# Supplementary Note: Residue Swaps at the Interface Between a Three-Helix Minibinder and an Ada-Type Metal-Binding Domain

## The target surface and the starting contacts

The binder covers a strongly basic surface. On the target, Arg27, Thr28 and Thr29 lead into a short strand at Gly30 and Val31. Beside them lie a loop from Ser39 to Lys43 and a second loop from Arg62 to Arg66, with Arg71 nearby. The target is the Ada DNA repair metal-binding domain-containing protein from Bacillaceae; domains of this family are known for their part in the repair of alkylated DNA.

Target sequence: MSVPSAYWTAIVDNDSAYDDKFFYGVRTTGVFCRPSCKSRVPKKENIRIFKDGRLAQAAKYRPCKRCNPDRQ

The binder is a 93-residue minibinder that meets this surface with helix 2, helix 3 and the end of its chain.

Starting design: DEEEELSAEELRLKAEFERYLRRILKQFRSAVRTVKKLAKTNPQLRQNEPELIEAIVDYYLDELEEMADDGNVPSWGQSIIQSVIAQIEDALS

Predicted complex (target, then binder):
Amino acid sequence: MSVPSAYWTAIVDNDSAYDDKFFYGVRTTGVFCRPSCKSRVPKKENIRIFKDGRLAQAAKYRPCKRCNPDRQ
Amino acid sequence: DEEEELSAEELRLKAEFERYLRRILKQFRSAVRTVKKLAKTNPQLRQNEPELIEAIVDYYLDELEEMADDGNVPSWGQSIIQSVIAQIEDALS
């Protein structure tokens, strides 16, 4: 499933305006992150989009400790 | 079901990879321990300790994330990398 162009741009730019719009899971590390996370940007093919952090956790992704996407 | 059991060669490769990543973890833990030890007797280092720890974490996580991102790592290798990442992330809590 392709990543929407706007969401990909938000990830690359660390755009916090999208922090309430989506989360992304990283298949290779098993974490999910906010768009504004300052961690290394993964290859696009290793990203999965989630509309809700609960969906990411149900898919077995754990919250990234750098951006704490499960907290306010 | 062909991916559930490892050959003798794959087990040797897994053990070598585990030793390599364990050495990375030891280097990380040594760096963190050194910062904490110096901070006990140096007020400037104590004031900056959280930023120094974060910088060490970022350095090691970026390298491990790049390794995980790069191509044809077998599922057992991905699992080992993810475990090491989680252990390094624990230094931020």

In this design, helix 2 sets Asp58, Asp62 and Glu65 against target Arg66, and Asp69 against target Arg40 and Lys43. Helix 3 lays Gln82 and Ile85 over the threonines and points Glu89 and Asp90 at target Arg62 and Lys65. Structures and binding effects alike are computed here, not measured, so experiments could disagree with them. Each variant is compared with the working design, the best predicted so far.

## The end of helix 3, the middle of helix 2 and the start of helix 3

The first variant carries Glu89→Asp, near the end of helix 3. The swap is predicted to be deleterious, and the working design stays as it was. Glu89 forms a salt bridge with target Arg62 and rests against target Lys65; with Asp, the model gives no reliable placement of the binder. Asp keeps the negative charge but is shorter, so reach probably matters here.

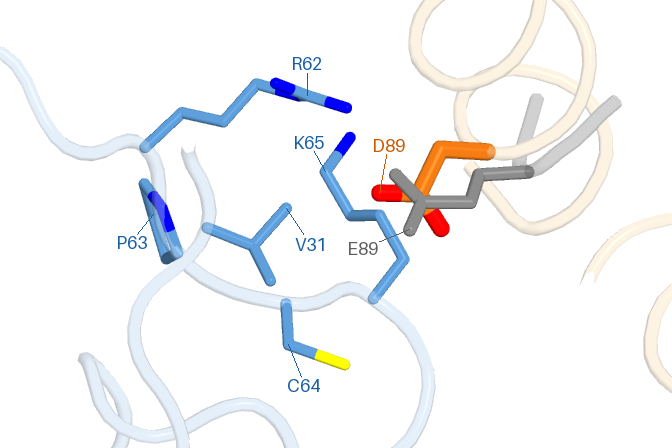
Close-up of Glu89→Asp, with the old side chain in gray, the new one in orange and target residues including Arg62 and Lys65 in blue. Each close-up shows one of several predicted models, with close polar atoms joined by dashes; the text counts only contacts that most of the models share.

Glu66→Arg, on helix 2, is more likely to bind, by the model, and becomes the working design. Both side chains lie against target Arg40. The swap places a positive charge near a positive residue, and elsewhere Asp62 loses its salt bridge with target Arg66 and Glu65 its contact with target Thr29. The contacts therefore do not explain the gain.

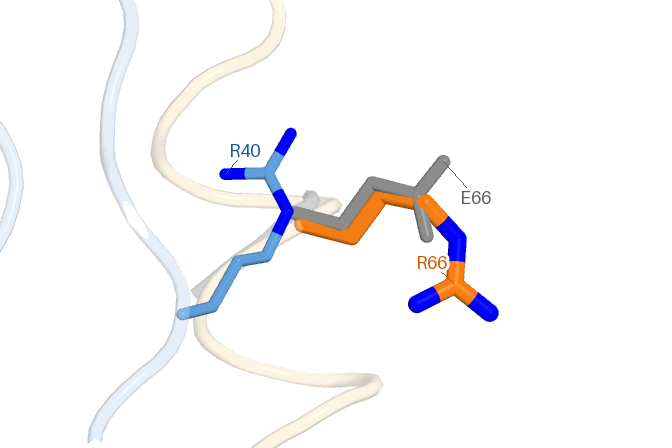
Close-up of Glu66→Arg beside target Arg40.

Gln78→Ile, in the first half of helix 3, is predicted to be strongly beneficial and is carried forward. The site itself shows little reason: Gln and Ile alike only graze target Thr28. The visible changes are on helix 2, where Asp62 regains its salt bridge with target Arg66, Glu65 again touches target Thr29, and the backbone of Asp69 hydrogen-bonds to target Lys43. How the swap leads to these changes is not clear from the contacts.

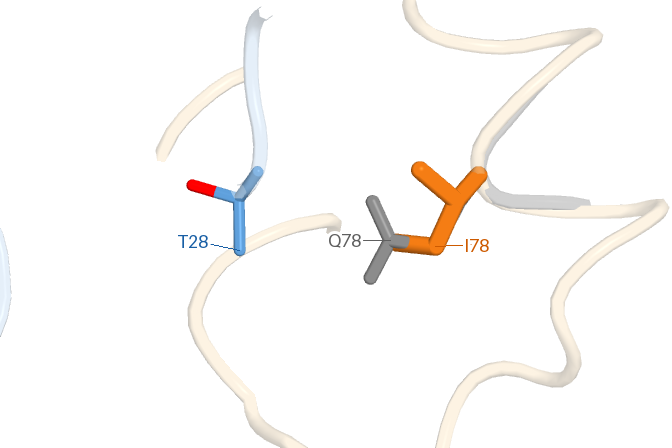
Close-up of Gln78→Ile near target Thr28.

## The helix 3 face over the threonines, and the chain end

The next variant pairs Leu61→Tyr on helix 2 with Gln82→Tyr on helix 3. It is predicted to be highly deleterious and is set aside. Before the swaps, Leu61 packs against target Arg66, while Gln82 hydrogen-bonds to the backbone of target Thr28 and lies over target Thr28 and Thr29. Afterwards neither Tyr has a placement the model trusts. Two bulky aromatic rings may be too much for these sites, but the pair cannot show which swap does the harm.

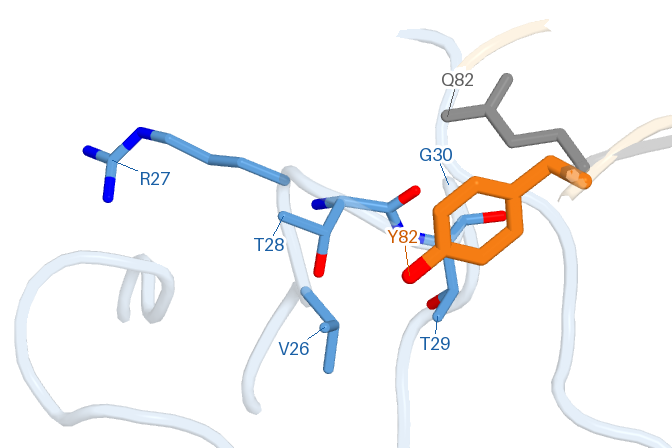
Close-up of Gln82→Tyr, laid onto the earlier design's pose, near target Thr28, Thr29 and Gly30.

Ile85→His, on the same helix, is predicted to be beneficial and enters the working design. Ile85 packs on target Thr29; His85 does so too and adds a hydrogen bond to target Arg62. Nearby, Ile78 now packs properly on target Thr28, and the side chain of Glu89 hydrogen-bonds to the backbone of target Lys65. In exchange, Asp58 and Asp62 lose their salt bridges with target Arg66. The added polar contact at position 85 may contribute to the gain.

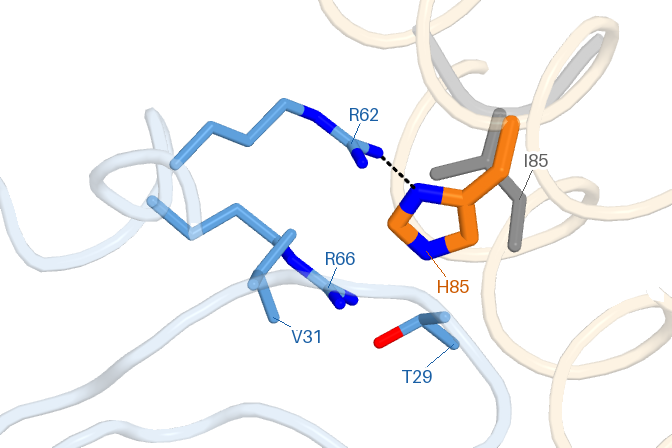
Close-up of Ile85→His, with target Thr29, Val31, Arg62 and Arg66.

Ser93→Gln changes the binder's final residue and is predicted to be neutral, so Ser93 remains. Ser93 hydrogen-bonds to target Lys65, whereas Gln93 packs against the same residue. One modest contact replaces another at the chain end, which may be why the prediction hardly moves.

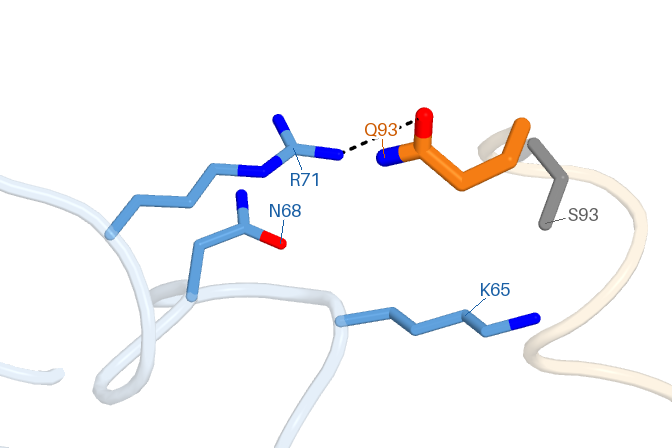
Close-up of Ser93→Gln, with target Lys65, Asn68 and Arg71.

## The end of helix 2 and the loop around target Arg40

Asp69→Asn, near the end of helix 2, is tried together with Ser75→Glu, at the start of helix 3. The double variant is more likely to bind, by the model, and both swaps are kept. Asp69 has a salt bridge with target Arg40 and hydrogen bonds to target Lys43 and Asn46. Asn69 gives up the salt bridge, bonds instead to the backbone of target Val41, and packs on target Pro42; its own backbone still bonds to target Lys43. Ser75 has no steady contact, while Glu75 forms a salt bridge with target Arg27, a natural match of opposite charges. Asp62 now pairs with target Arg40, and Glu65 hydrogen-bonds to that residue's backbone. The two swaps arrive together, so the gain cannot be assigned to either.

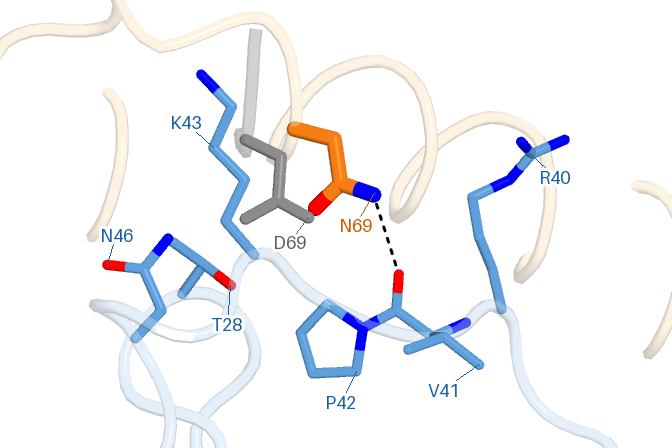
Close-up of Asp69→Asn, with target Arg40, Val41, Pro42, Lys43 and Asn46 among the residues drawn.

Asn69→Glu puts an acid back at that position and is predicted to be neutral; Asn69 stays. Glu69 loses the bond to the backbone of target Val41 but gains hydrogen bonds to target Thr28 and Asn46 and to the backbone of target Lys43. It still packs on target Pro42. The exchange of polar contacts appears roughly even.

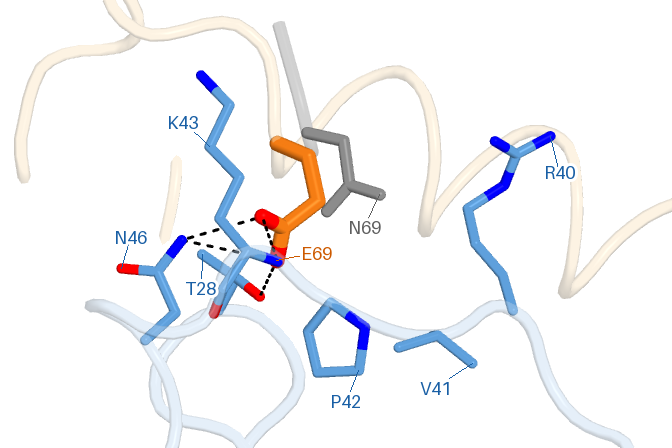
Close-up of Asn69→Glu, with target Thr28, Arg40, Val41, Pro42, Lys43 and Asn46.

Arg66→Asp, one helical turn earlier, is also predicted to be neutral and is not adopted. Binder Arg66 lies against target Arg40 with like charges close together. Asp66 turns this into a salt bridge, and Asp58 and Asp62 both pair with target Arg66. On paper these contacts look better, yet the prediction does not improve, and the contacts do not say why.

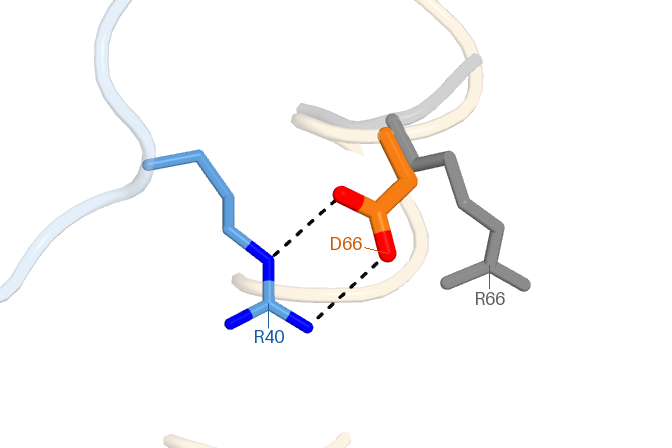
Close-up of Arg66→Asp beside target Arg40.

## The strand edge and the helix 2 face

Gln82→Tyr, now tested alone, is predicted to be highly deleterious, and Gln82 is retained. In the working design, Gln82 hydrogen-bonds to the backbone of target Arg27 and packs on target Thr29. Tyr82 covers target Thr29 and Gly30 but loses that hydrogen bond. Extra aromatic contact apparently does not make up for the lost polar one. This result also shows that Tyr at position 82 could by itself account for much of the earlier double variant's poor prediction.

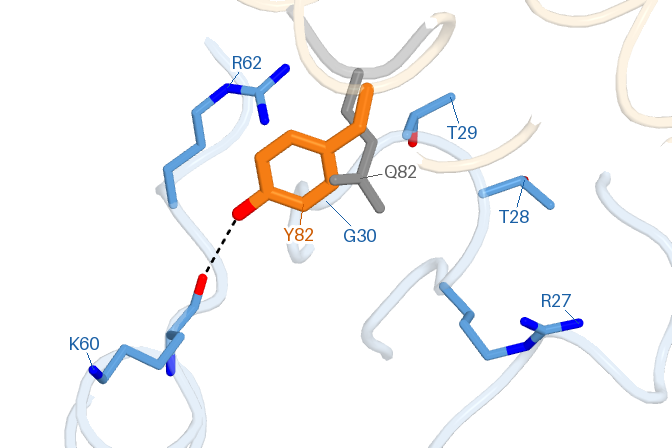
Close-up of Gln82→Tyr, with target Arg27, Thr28, Thr29 and Gly30 among the residues drawn.

Asp62→Glu, on helix 2, is far less likely to bind, by the model, and is rejected. Glu62 keeps the salt bridge with target Arg40, so charge is not what is missing. The losses are next door: Glu65 no longer bonds to the backbone of target Arg40, nor Asn69 to that of target Val41. The longer acid may fit less well among its neighbors.

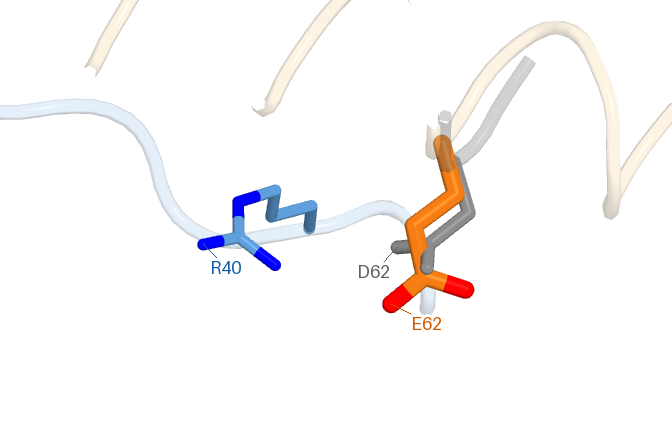
Close-up of Asp62→Glu beside target Arg40.

A triple variant combines Leu61→Gly, Glu65→Gln and Ala68→Phe, all on helix 2. It is predicted to be highly deleterious, and none of the swaps is kept. Leu61 packs on target Arg66; Glu65 forms a salt bridge with target Arg66 and hydrogen-bonds to the backbone of target Arg40; Ala68 sits against target Thr28. With all three replaced, the model finds no dependable placement. The variant removes a hydrophobic side chain, a charge and a small residue at once, so the blame cannot be divided.

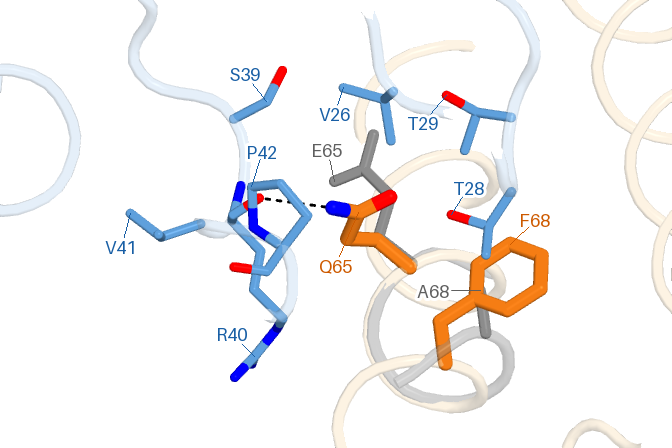
Close-up of Glu65→Gln and Ala68→Phe, with target Thr28, Thr29 and Arg40 among the residues drawn.

Leu61→Met is a milder change at one of those positions, but it too is predicted to be highly deleterious, and Leu61 stays. Met61 still packs on target Arg66, and Asn69 even gains a hydrogen bond to the backbone of target Lys43. The listed contacts do not account for so large a drop.

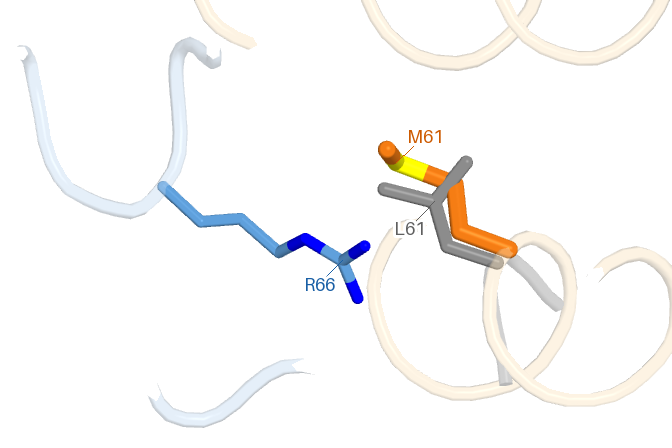
Close-up of Leu61→Met against target Arg66.

## The C-terminal leucine and the outer face of helix 3

Leu92→Ala, in the tail after helix 3, is predicted to be deleterious, and the working design keeps Leu92. Leu92 packs on target Lys65; Ala92 has no steady contact with the target. The smaller side chain probably gives up useful hydrophobic cover.

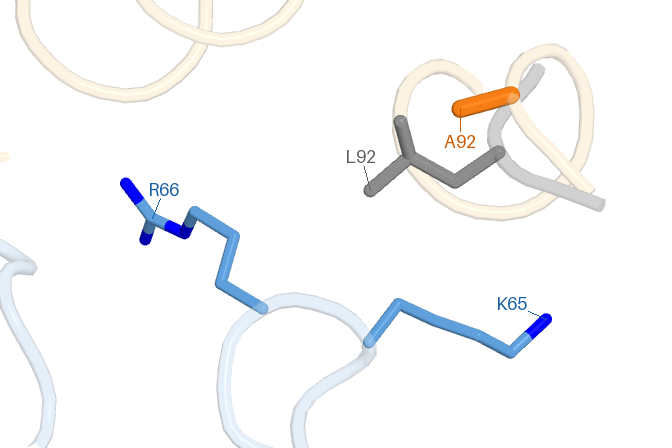
Close-up of Leu92→Ala, with target Lys65 and Arg66.

Ile78→His is predicted to be neutral and is not carried forward. His78 still packs on target Thr28 and adds a hydrogen bond to target Arg27, while Asn69 gains one to the backbone of target Lys43. These additions bring no predicted benefit, and the contacts leave that unexplained.

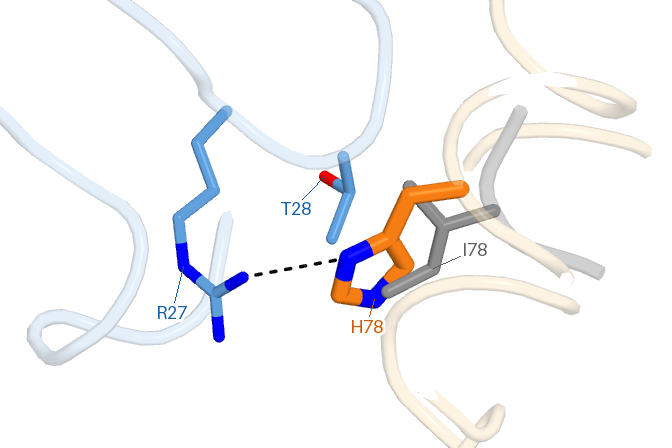
Close-up of Ile78→His, with target Arg27 and Thr28.

Glu89→Leu is predicted to be highly deleterious, and Glu89 remains. The acid has a salt bridge with target Arg62, a hydrogen bond to the backbone of target Lys65, and packing on Lys65 itself. Leu89 keeps only the packing, and His85 loses its hydrogen bond to target Arg62. A regained salt bridge between Asp58 and target Arg66 does not offset this. The likely reason is that Leu cannot make the polar contacts.

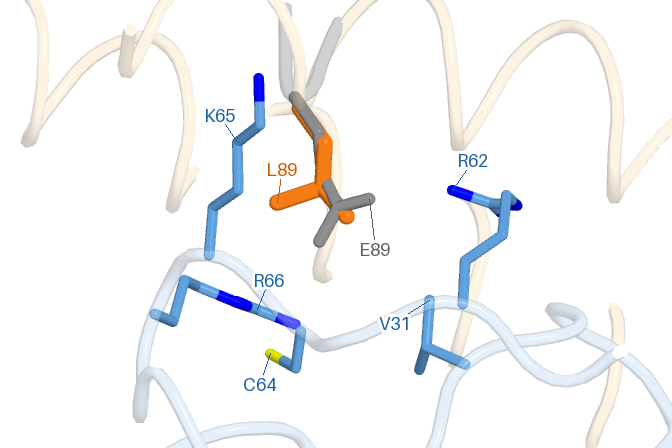
Close-up of Glu89→Leu, with target Arg62, Lys65 and Arg66 among the residues drawn.

## Both helices along the target Arg62 to Arg66 loop

Another triple variant joins Glu54→Tyr on helix 2 with His85→Phe and Glu89→Gln on helix 3. It is predicted to be beneficial and becomes the working design. Glu54 has no steady contact, whereas Tyr54 packs on target Arg66. Phe85 gives up the hydrogen bond to target Arg62 and covers target Thr29 and Val31. Gln89 loses the salt bridge with target Arg62 but hydrogen-bonds to the backbones of target Pro63 and Lys65. Asp58 regains its salt bridge with target Arg66, while Asp90 loses its own with target Lys65. Added aromatic cover may help, but the three swaps are not separated.

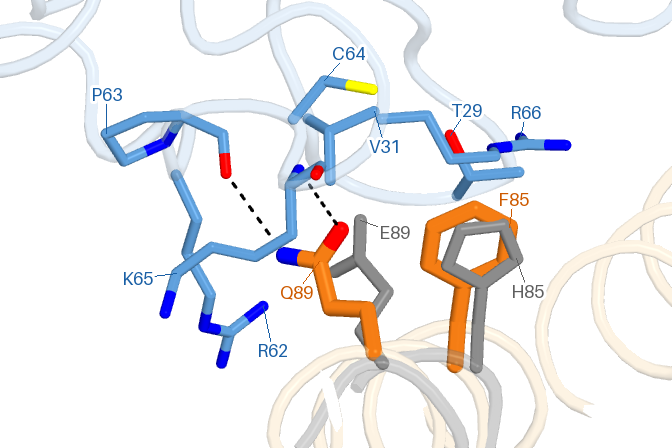
Close-up of Glu89→Gln and His85→Phe, with target Thr29, Val31, Arg62, Pro63 and Lys65 among the residues drawn.

Glu65→Gln, now on its own, is predicted to be highly deleterious, and Glu65 is kept. Glu65 joins a salt bridge with target Arg66 to a hydrogen bond with the backbone of target Arg40. Gln is similar in size but uncharged, and the model no longer places the binder with confidence. Loss of the negative charge is the likely cause.

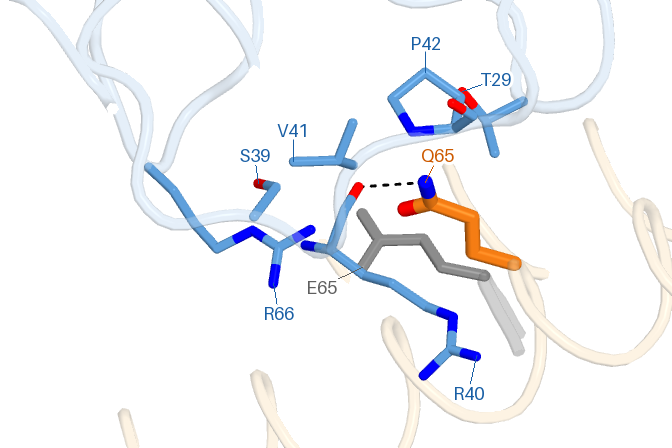
Close-up of Glu65→Gln, with target Arg40 and Arg66 among the residues drawn.

## The final design

The best design overall is the one carrying Glu54→Tyr, Glu66→Arg, Asp69→Asn, Ser75→Glu, Gln78→Ile, Ile85→Phe and Glu89→Gln relative to the start. It is far more likely to bind than the starting design, by the model, which places it with confidence.

Final design: DEEEELSAEELRLKAEFERYLRRILKQFRSAVRTVKKLAKTNPQLRQNEPELIYAIVDYYLDELERMANDGNVPEWGISIIQSVFAQIQDALS

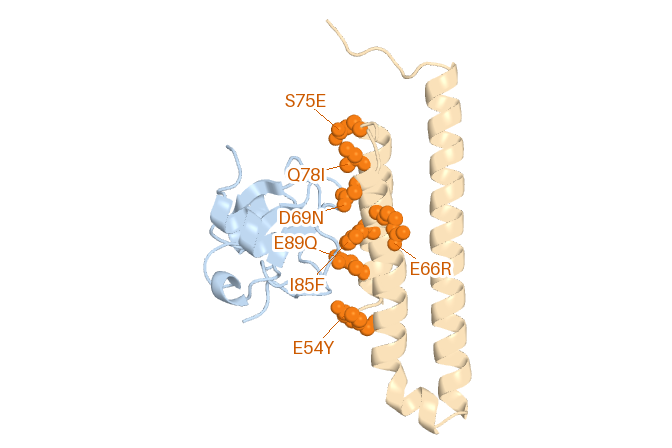
The whole final complex, with the target in pale blue, the binder in pale orange and the side chains that differ from the start as orange spheres.

## What this target wants from a binder

The predictions favor acids on helix 2, each matched to its site. Position 65 wants Glu: neutral Gln is strongly disfavored there. Position 62 wants Asp, since the longer Glu does badly even with its salt bridge intact. Leu61 should stay, because even Met is strongly disfavored.

On helix 3, position 82 favors Gln, which can bond to the target's backbone, over Tyr. Position 89 favors a side chain that is both long and polar: Asp and Leu are disfavored, while Gln is accepted in a favorable combination. Position 85 tolerates His and, in that same combination, Phe. In the tail, Leu92 is preferred to Ala for its cover of target Lys65.

Other positions are more forgiving. Asn and Glu are about equal at 69, as are Ile and His at 78, Arg and Asp at 66, and Ser and Gln at 93. Tyr54 and Glu75 gain sensible contacts, with target Arg66 and Arg27 respectively, but each was tested only alongside other swaps.

The broader lesson is that a basic surface does not reward negative charge everywhere. The predictions favor well-fitted acids, side chains that reach the target's backbone, and hydrophobic cover over the long basic residues. They warn against changing a side chain's length or bulk at the tightly constrained positions, and against judging a swap by its new contacts alone.